The binder covered a patch of helices and loops, including the amino terminus, on a DUF7662 domain-containing protein from Geodermatophilaceae.

Target sequence: MSKYDPLEQWLRDPRRGDEATLGFADVEELLGASLPASAGRHRAWWANDPTHVHARAWLHAGWVVDAVDQRSLRVRFRRAA

Starting antibody Fv: VH: QVQLVQSGAEVKKPGESVKVSCKASGYTGTPTNIHWVRQAPGQGLEWMGWINTLFDVLQYNEKFKGRVTITADKSTSTAYMELSSLRSEDTAVYYCARRLSGENYWGQGTTVTVSS VL: DIQMTQSPSSLSASVGDRVTITCKASQNVYEDLAWYQQKPGKAPKLLISSASTLQSGVPSRFSGSGSGTDFTLTISSLQPEDFATYFCQQDASSTWTFGQGTKVEIK

Backbone model:
Amino acid sequence: MSKYDPLEQWLRDPRRGDEATLGFADVEELLGASLPASAGRHRAWWANDPTHVHARAWLHAGWVVDAVDQRSLRVRFRRAA
Amino acid sequence: QVQLVQSGAEVKKPGESVKVSCKASGYTGTPTNIHWVRQAPGQGLEWMGWINTLFDVLQYNEKFKGRVTITADKSTSTAYMELSSLRSEDTAVYYCARRLSGENYWGQGTTVTVSS
Amino acid sequence: DIQMTQSPSSLSASVGDRVTITCKASQNVYEDLAWYQQKPGKAPKLLISSASTLQSGVPSRFSGSGSGTDFTLTISSLQPEDFATYFCQQDASSTWTFGQGTKVEIK
């Protein structure tokens, strides 16, 4: 049971639209835990790379990250086609 | 200042239930991310579960599943933990906690004593 | 569940000593490891998050290191106010688990 399971579960809701934009604070609320410093410092942390446990959460839900803005602390998820 | 303020100490008999409240005060948002942790006398910390009503997240430690109910009331900024079918082993201090990036808040603790 | 094992369970040290407490996870927790200080009758106080990030207001004599399964809390020069029990806690899973604690006694 990964700390990122709540994000996967939230994205798997079929009534969710095709895009979800969340602040990093919203992601932390959703996870019930802090994001690691790398999420704020390194754009690569948000890569759609299945070797990362956090990326598997959105990838297994059928979503990808398609934008991240580390200055405004926001991330956009989109359903994969 | 942000505080999590818990309800007062409780003395219960085996088989009864207890409901502990955790109110966020001085907080500008809804207390939507609340964990519950207990500590028996002289023992370590044991996570019981957590709730977030904004994202509809509710998870329990399997050890307590079936006996613990965690809820929240957004209008009063209050979370609740109810533990049923109490046993003497449930005697503990019960804490609520909120964890944010850069911040960590714990309630003052609620002592629940279960004795006959 | 991820089990967290602390060593030692207790220790005694003199003011000024360097104190090291270790925490071992039963599986990879990455850097998702926190250290808490707890004094009798008080709630735990967060010292270190993300393995090594010192919390605001925590003296710089406290430091954390490690990743994966092996983690260390170090107090570089023990002070009388550091008498407490220290816990590690993983949050790499949706279930928080805590180490059993290390009681630090000042001689």

Every structure and binding outcome described here was computed, not measured. Numbering is sequential along each chain. Binder residues are marked heavy or light, and unmarked residues belong to the target.

The heavy chain lay mainly over Pro6, Trp10 and the stretch from Asp26 to Ser34, while the light chain met Met1, Lys3 and Val53. Each trial was built on and compared with the reference, the best design up to that point.

## Trial 1: heavy p.Thr32Ala

Heavy Thr32 only grazed Glu29. When alanine was introduced, predicted binding was essentially unchanged, and the reference stood. Alanine grazed Glu29 too, suggesting that the hydroxyl added little in this setting.

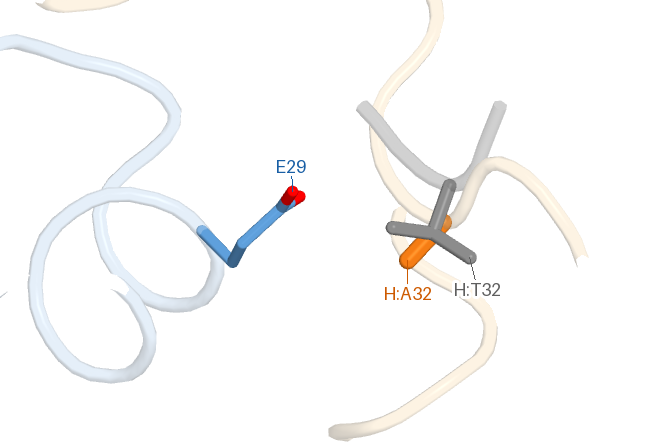
Heavy p.Thr32Ala beside Glu29, with the old side chain gray, the new one orange and the target blue. These views use one predicted model apiece and draw its polar contacts as dashes; some don't hold up in repeat predictions, and the text doesn't count them.

## Trial 2: light p.Ser93Glu

Light Ser93 brushed Met1, Ser2 and Lys3. With glutamate in its place, modelled binding was maintained, and the mutation was not kept. Glutamate rested against Met1 but formed no salt bridge with Lys3, so its charge apparently went unused.

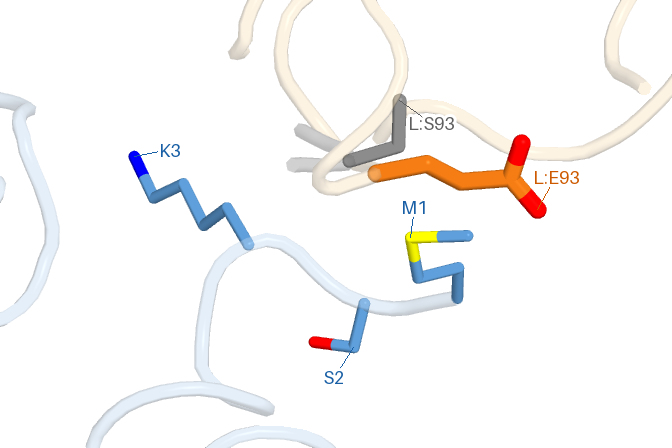
Light p.Ser93Glu with Met1, Ser2 and Lys3.

## Trial 3: heavy p.Ser101Gly

Heavy Ser101 hydrogen-bonded to Glu28 and, through its backbone, to Ser34. Glycine was predicted to render the binder less potent than the reference and was dropped. No reliable pose emerged, but losing the hydroxyl and loosening the loop were plausible costs.

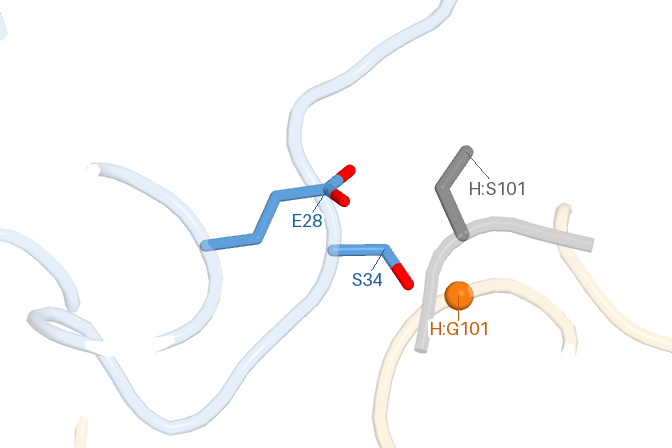
Heavy p.Ser101Gly with Glu28 and Ser34.

## Trial 4: heavy p.Thr32Arg and heavy p.Trp50Tyr

Heavy Thr32 skimmed Glu29, while heavy Trp50 lay against Pro6, Leu31 and Gly32. Carrying both mutations, the binder was computed to bind worse than the reference, which stood. The pose was uncertain. Tyrosine may have covered the nonpolar patch less fully, but its effect could not be separated from arginine's.

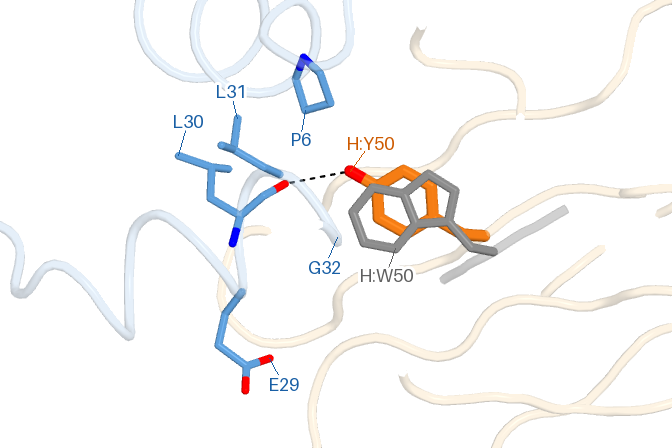
Heavy p.Trp50Tyr with Pro6 and Glu29 through Gly32.

## Trial 5: heavy p.Leu100Thr

Heavy Leu100 leaned on Glu29. The prediction for threonine was that binding was unaffected, and leucine stayed. The shorter side chain scarcely reached Glu29, and heavy Asn33 lost its hydrogen bond to the Glu29 backbone. The contacts did not explain why these losses were tolerated.

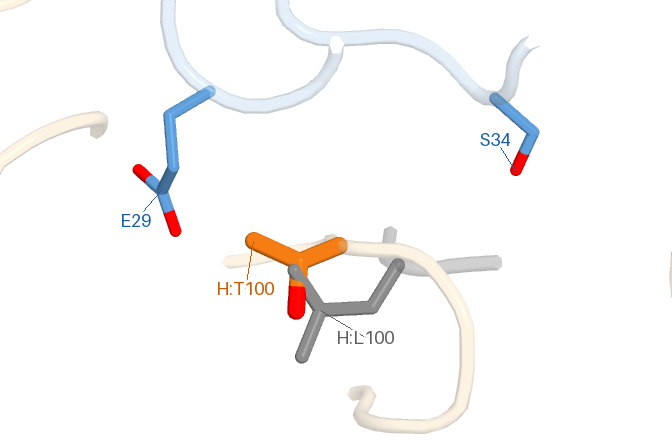
Heavy p.Leu100Thr with Glu29 and Ser34.

## Trial 6: heavy p.Arg98His

Heavy Arg98 formed a salt bridge with Glu29. If histidine took its place, binding was expected to go down, so arginine stayed. The variant could not be placed with confidence. Histidine, shorter and mostly uncharged, probably could not sustain the bridge.

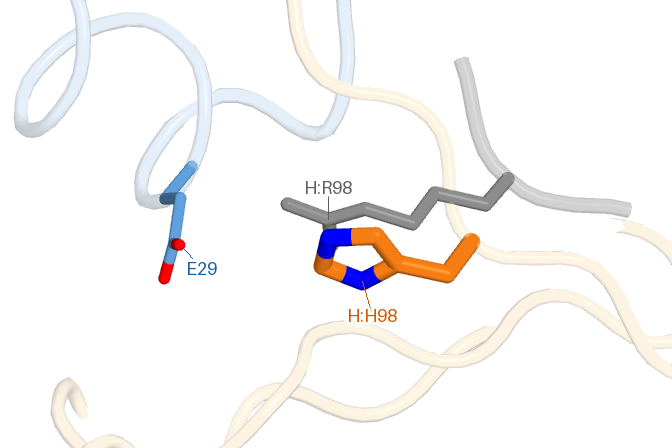
Heavy p.Arg98His with Glu29.

## Trial 7: heavy p.Asn52Met and light p.Thr95Val

Heavy Asn52 hydrogen-bonded to the side chain and backbone of Glu29, and light Thr95 brushed Met1. When both mutations were introduced, predicted binding weakened, and neither was kept. No dependable pose resulted. Methionine's lack of an amide offered a likely reason, though valine may have contributed.

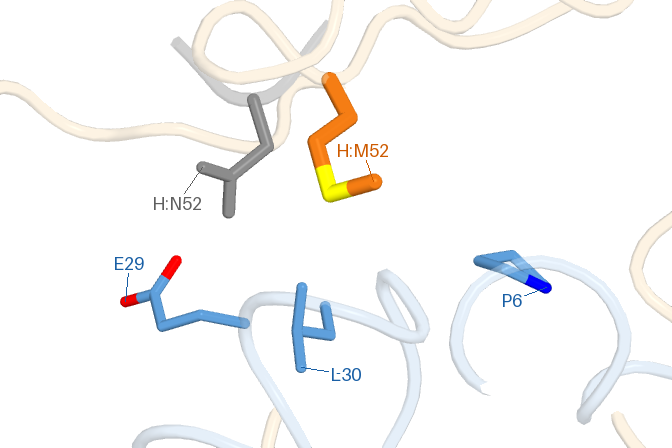
Heavy p.Asn52Met with Pro6, Glu29 and Leu30.

## Trial 8: heavy p.Thr32Ile

Heavy Thr32 still made only glancing contact with Glu29. With isoleucine there, computed binding was maintained, and the reference stood. Isoleucine found no lasting contact, and heavy Asn52 lost its bond to the Glu29 side chain, which therefore seemed dispensable.

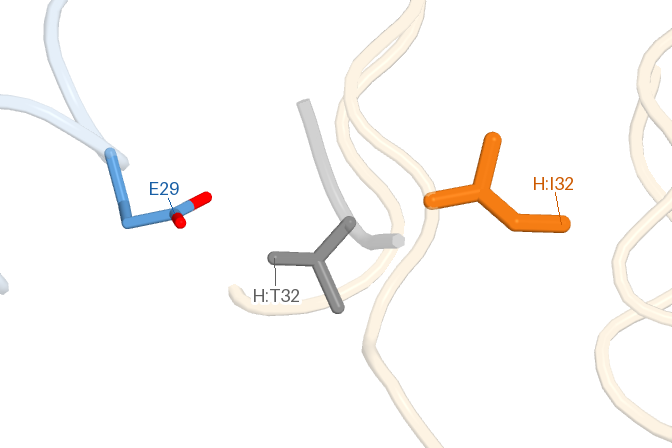
Heavy p.Thr32Ile with Glu29.

## Trial 9: heavy p.Asn52Ile and light p.Ser94Leu

Heavy Asn52 hydrogen-bonded to Glu29, and light Ser94 sat against Met1. The two mutations were predicted to make the binder less potent than the reference and were dropped. The pose was unresolved. Removing the heavy Asn52 amide again accompanied a setback, but again a second mutation clouded the cause.

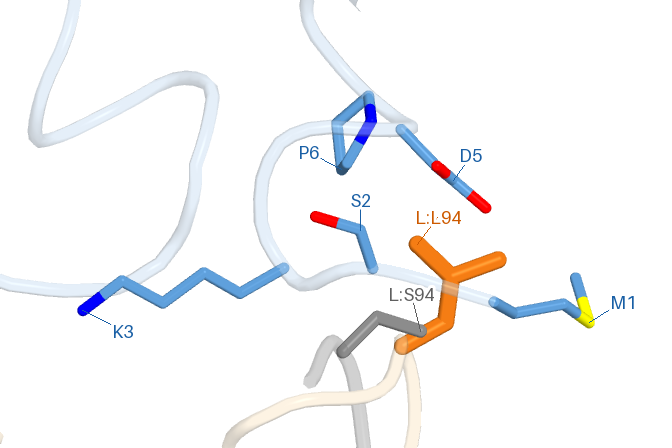
Light p.Ser94Leu with Met1, Ser2, Lys3, Asp5 and Pro6.

## Trial 10: heavy p.Phe55Gly

Heavy Phe55 pressed against Trp10, Asp26, Glu29 and Leu30. Carrying glycine, the binder was modelled to bind better and became the reference.

Glycine only skimmed Gln9, Trp10 and Leu30, but other residues gained contacts. The heavy Thr32 backbone hydrogen-bonded to Glu29, heavy Asn33 settled against Gly32, and heavy Asn52 traded its bond to the Glu29 side chain for one to the Leu30 backbone. The bulky ring, despite its own contacts, may have held these loops away from the target.

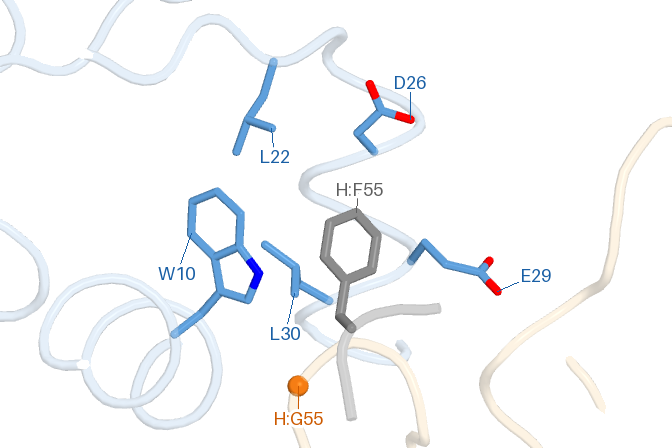
Heavy p.Phe55Gly with Trp10, Leu22, Asp26, Glu29 and Leu30.

## Trial 11: heavy p.Thr32Ile

Heavy Thr32 now lay against Glu29 and hydrogen-bonded to it through both backbone and hydroxyl. The verdict on isoleucine was poorer predicted binding, and the reference stood.

Isoleucine made no stable contact, heavy Asn33 left Gly32, and heavy His35 lost its hydrogen bond to the Gly32 backbone. A side chain tolerated in trial 8 was probably too large once this position had engaged the target.

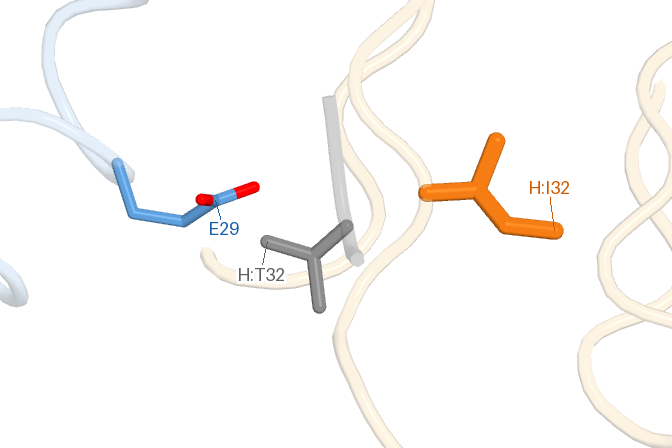
Heavy p.Thr32Ile with Glu29.

## Trial 12: heavy p.Thr32Ala and heavy p.Gly55Ile

Heavy Thr32 held Glu29 as before, while heavy Gly55 grazed Gln9, Trp10 and Leu30. If both mutations were applied, binding was expected to go up sharply, and this design became the reference.

Alanine preserved the packing and backbone bond to Glu29. Isoleucine nestled against Pro6 and Trp10, its backbone hydrogen-bonded to Gln9, and light Ser50 gained contact with Ala37. Isoleucine plausibly supplied nonpolar contact without phenylalanine's bulk. Neither mutation could take sole credit, since alanine had been tested alone only in the starting design.

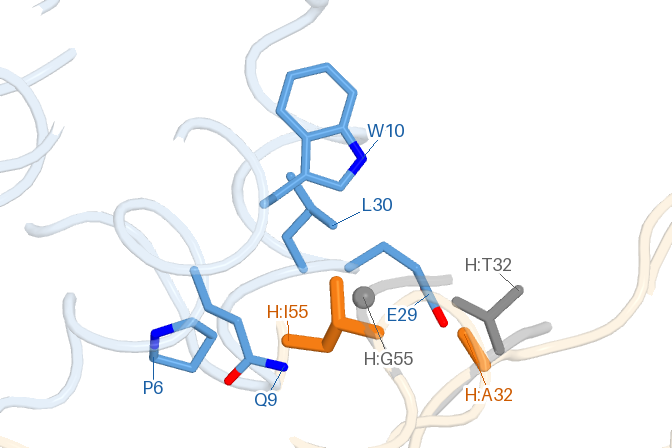
Heavy p.Gly55Ile and heavy p.Thr32Ala with Pro6, Gln9, Trp10, Glu29 and Leu30.

## Trial 13: heavy p.Arg99Trp

Heavy Arg99 lightly touched Gly32, Ala33 and Ser34. When tryptophan was introduced, predicted binding improved, and the variant became the reference.

Its backbone hydrogen-bonded to that of Ser34, and heavy Leu100 gained packing against Glu29. Meanwhile, heavy Ser101 lost its backbone bond to Ser34, and light Asp32 its packing against Lys3. Tryptophan may have acted by reshaping the loop more than through contacts of its ring.

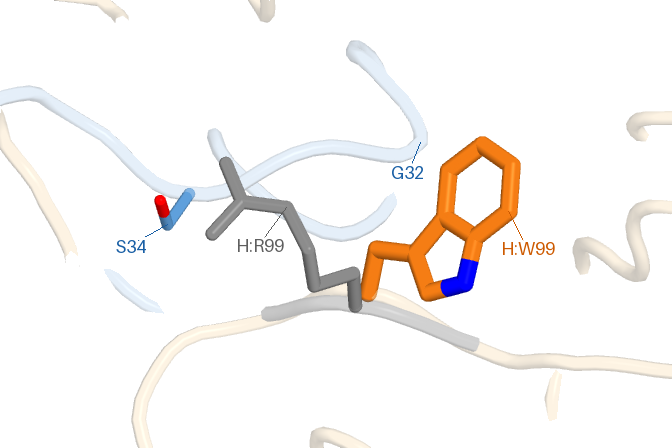
Heavy p.Arg99Trp with Gly32 and Ser34.

## Trial 14: heavy p.Asn33Leu and heavy p.Leu100Ala

Heavy Asn33 hydrogen-bonded to the backbone and side chain of Glu29, and heavy Leu100 covered Glu28, Glu29, Gly32 and Ala33. Carrying both mutations, the binder was computed to bind far worse than the reference, which stood. No trustworthy pose remained. Polar bonds and packing around Glu29 were probably lost together, with each mutation's share unknown.

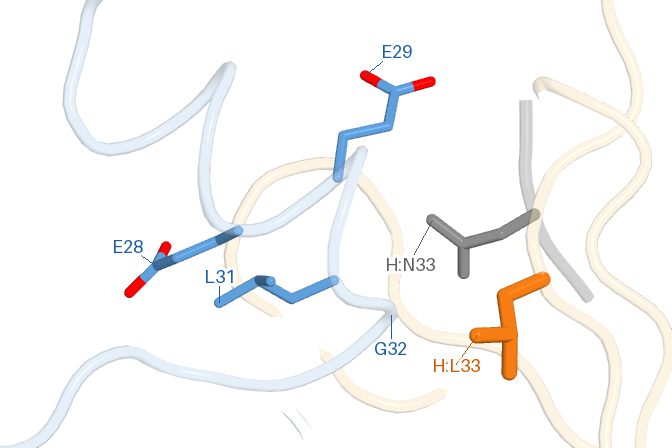
Heavy p.Asn33Leu with Glu28, Glu29, Leu31 and Gly32.

## Trial 15: light p.Ser93Ile

Light Ser93 now hydrogen-bonded to the Met1 backbone. The conclusion on isoleucine was that predicted binding was unaffected, and serine stayed. Isoleucine lay against Met1 instead, while heavy Gln59 lost its contact there, so gains and losses may have cancelled.

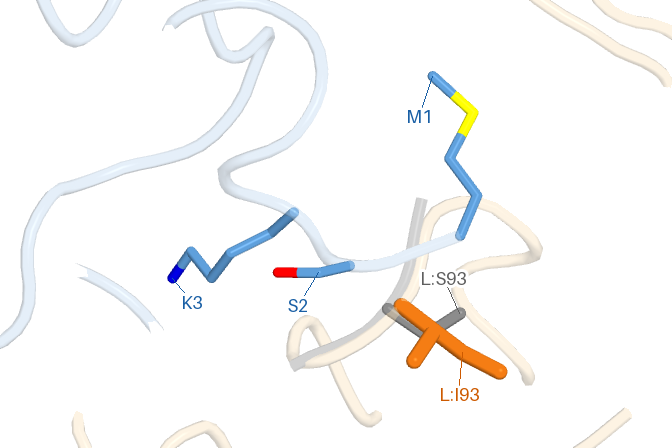
Light p.Ser93Ile with Met1, Ser2 and Lys3.

## What the predictions favored

The best design came from trial 13. It carried heavy p.Thr32Ala, p.Phe55Ile and p.Arg99Trp, had a confidently modelled interface, and was predicted to bind far better than the starting Fv.

Final sequence: VH: QVQLVQSGAEVKKPGESVKVSCKASGYTGTPANIHWVRQAPGQGLEWMGWINTLIDVLQYNEKFKGRVTITADKSTSTAYMELSSLRSEDTAVYYCARWLSGENYWGQGTTVTVSS VL: DIQMTQSPSSLSASVGDRVTITCKASQNVYEDLAWYQQKPGKAPKLLISSASTLQSGVPSRFSGSGSGTDFTLTISSLQPEDFATYFCQQDASSTWTFGQGTKVEIK

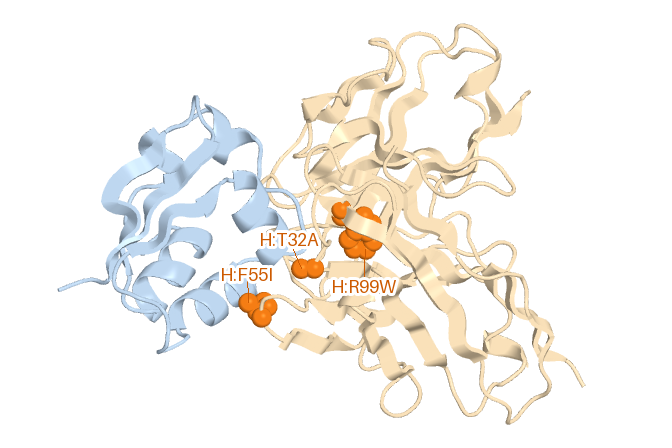
The final complex, with the target pale blue, the binder pale orange and side chains that differ from the start as orange spheres.

The predictions favored a binder that surrounded Glu29 and bonded to the nearby target backbone. That meant a long cation at heavy 98 and hydrogen-bonding side chains at heavy 33, 35 and 52, with a hydroxyl at heavy 101 for Glu28. Heavy Trp50 and Leu100 supplied nonpolar cover. Support for heavy 33, 50 and 52 came only from contacts and paired mutations, and for heavy 35 from contacts alone.

The preferred fit combined a small residue at heavy 32, a branched aliphatic one at heavy 55 against Pro6 and Trp10, and tryptophan at heavy 99 beside Ser34. Light Asp32 and Asp91, never varied, formed salt bridges with Lys3, while light 93 tolerated both charged and nonpolar side chains.

The predictions argued against phenylalanine at heavy 55, added bulk at heavy 32 once it had engaged the target, and stripping away the polar partners of Glu28 and Glu29.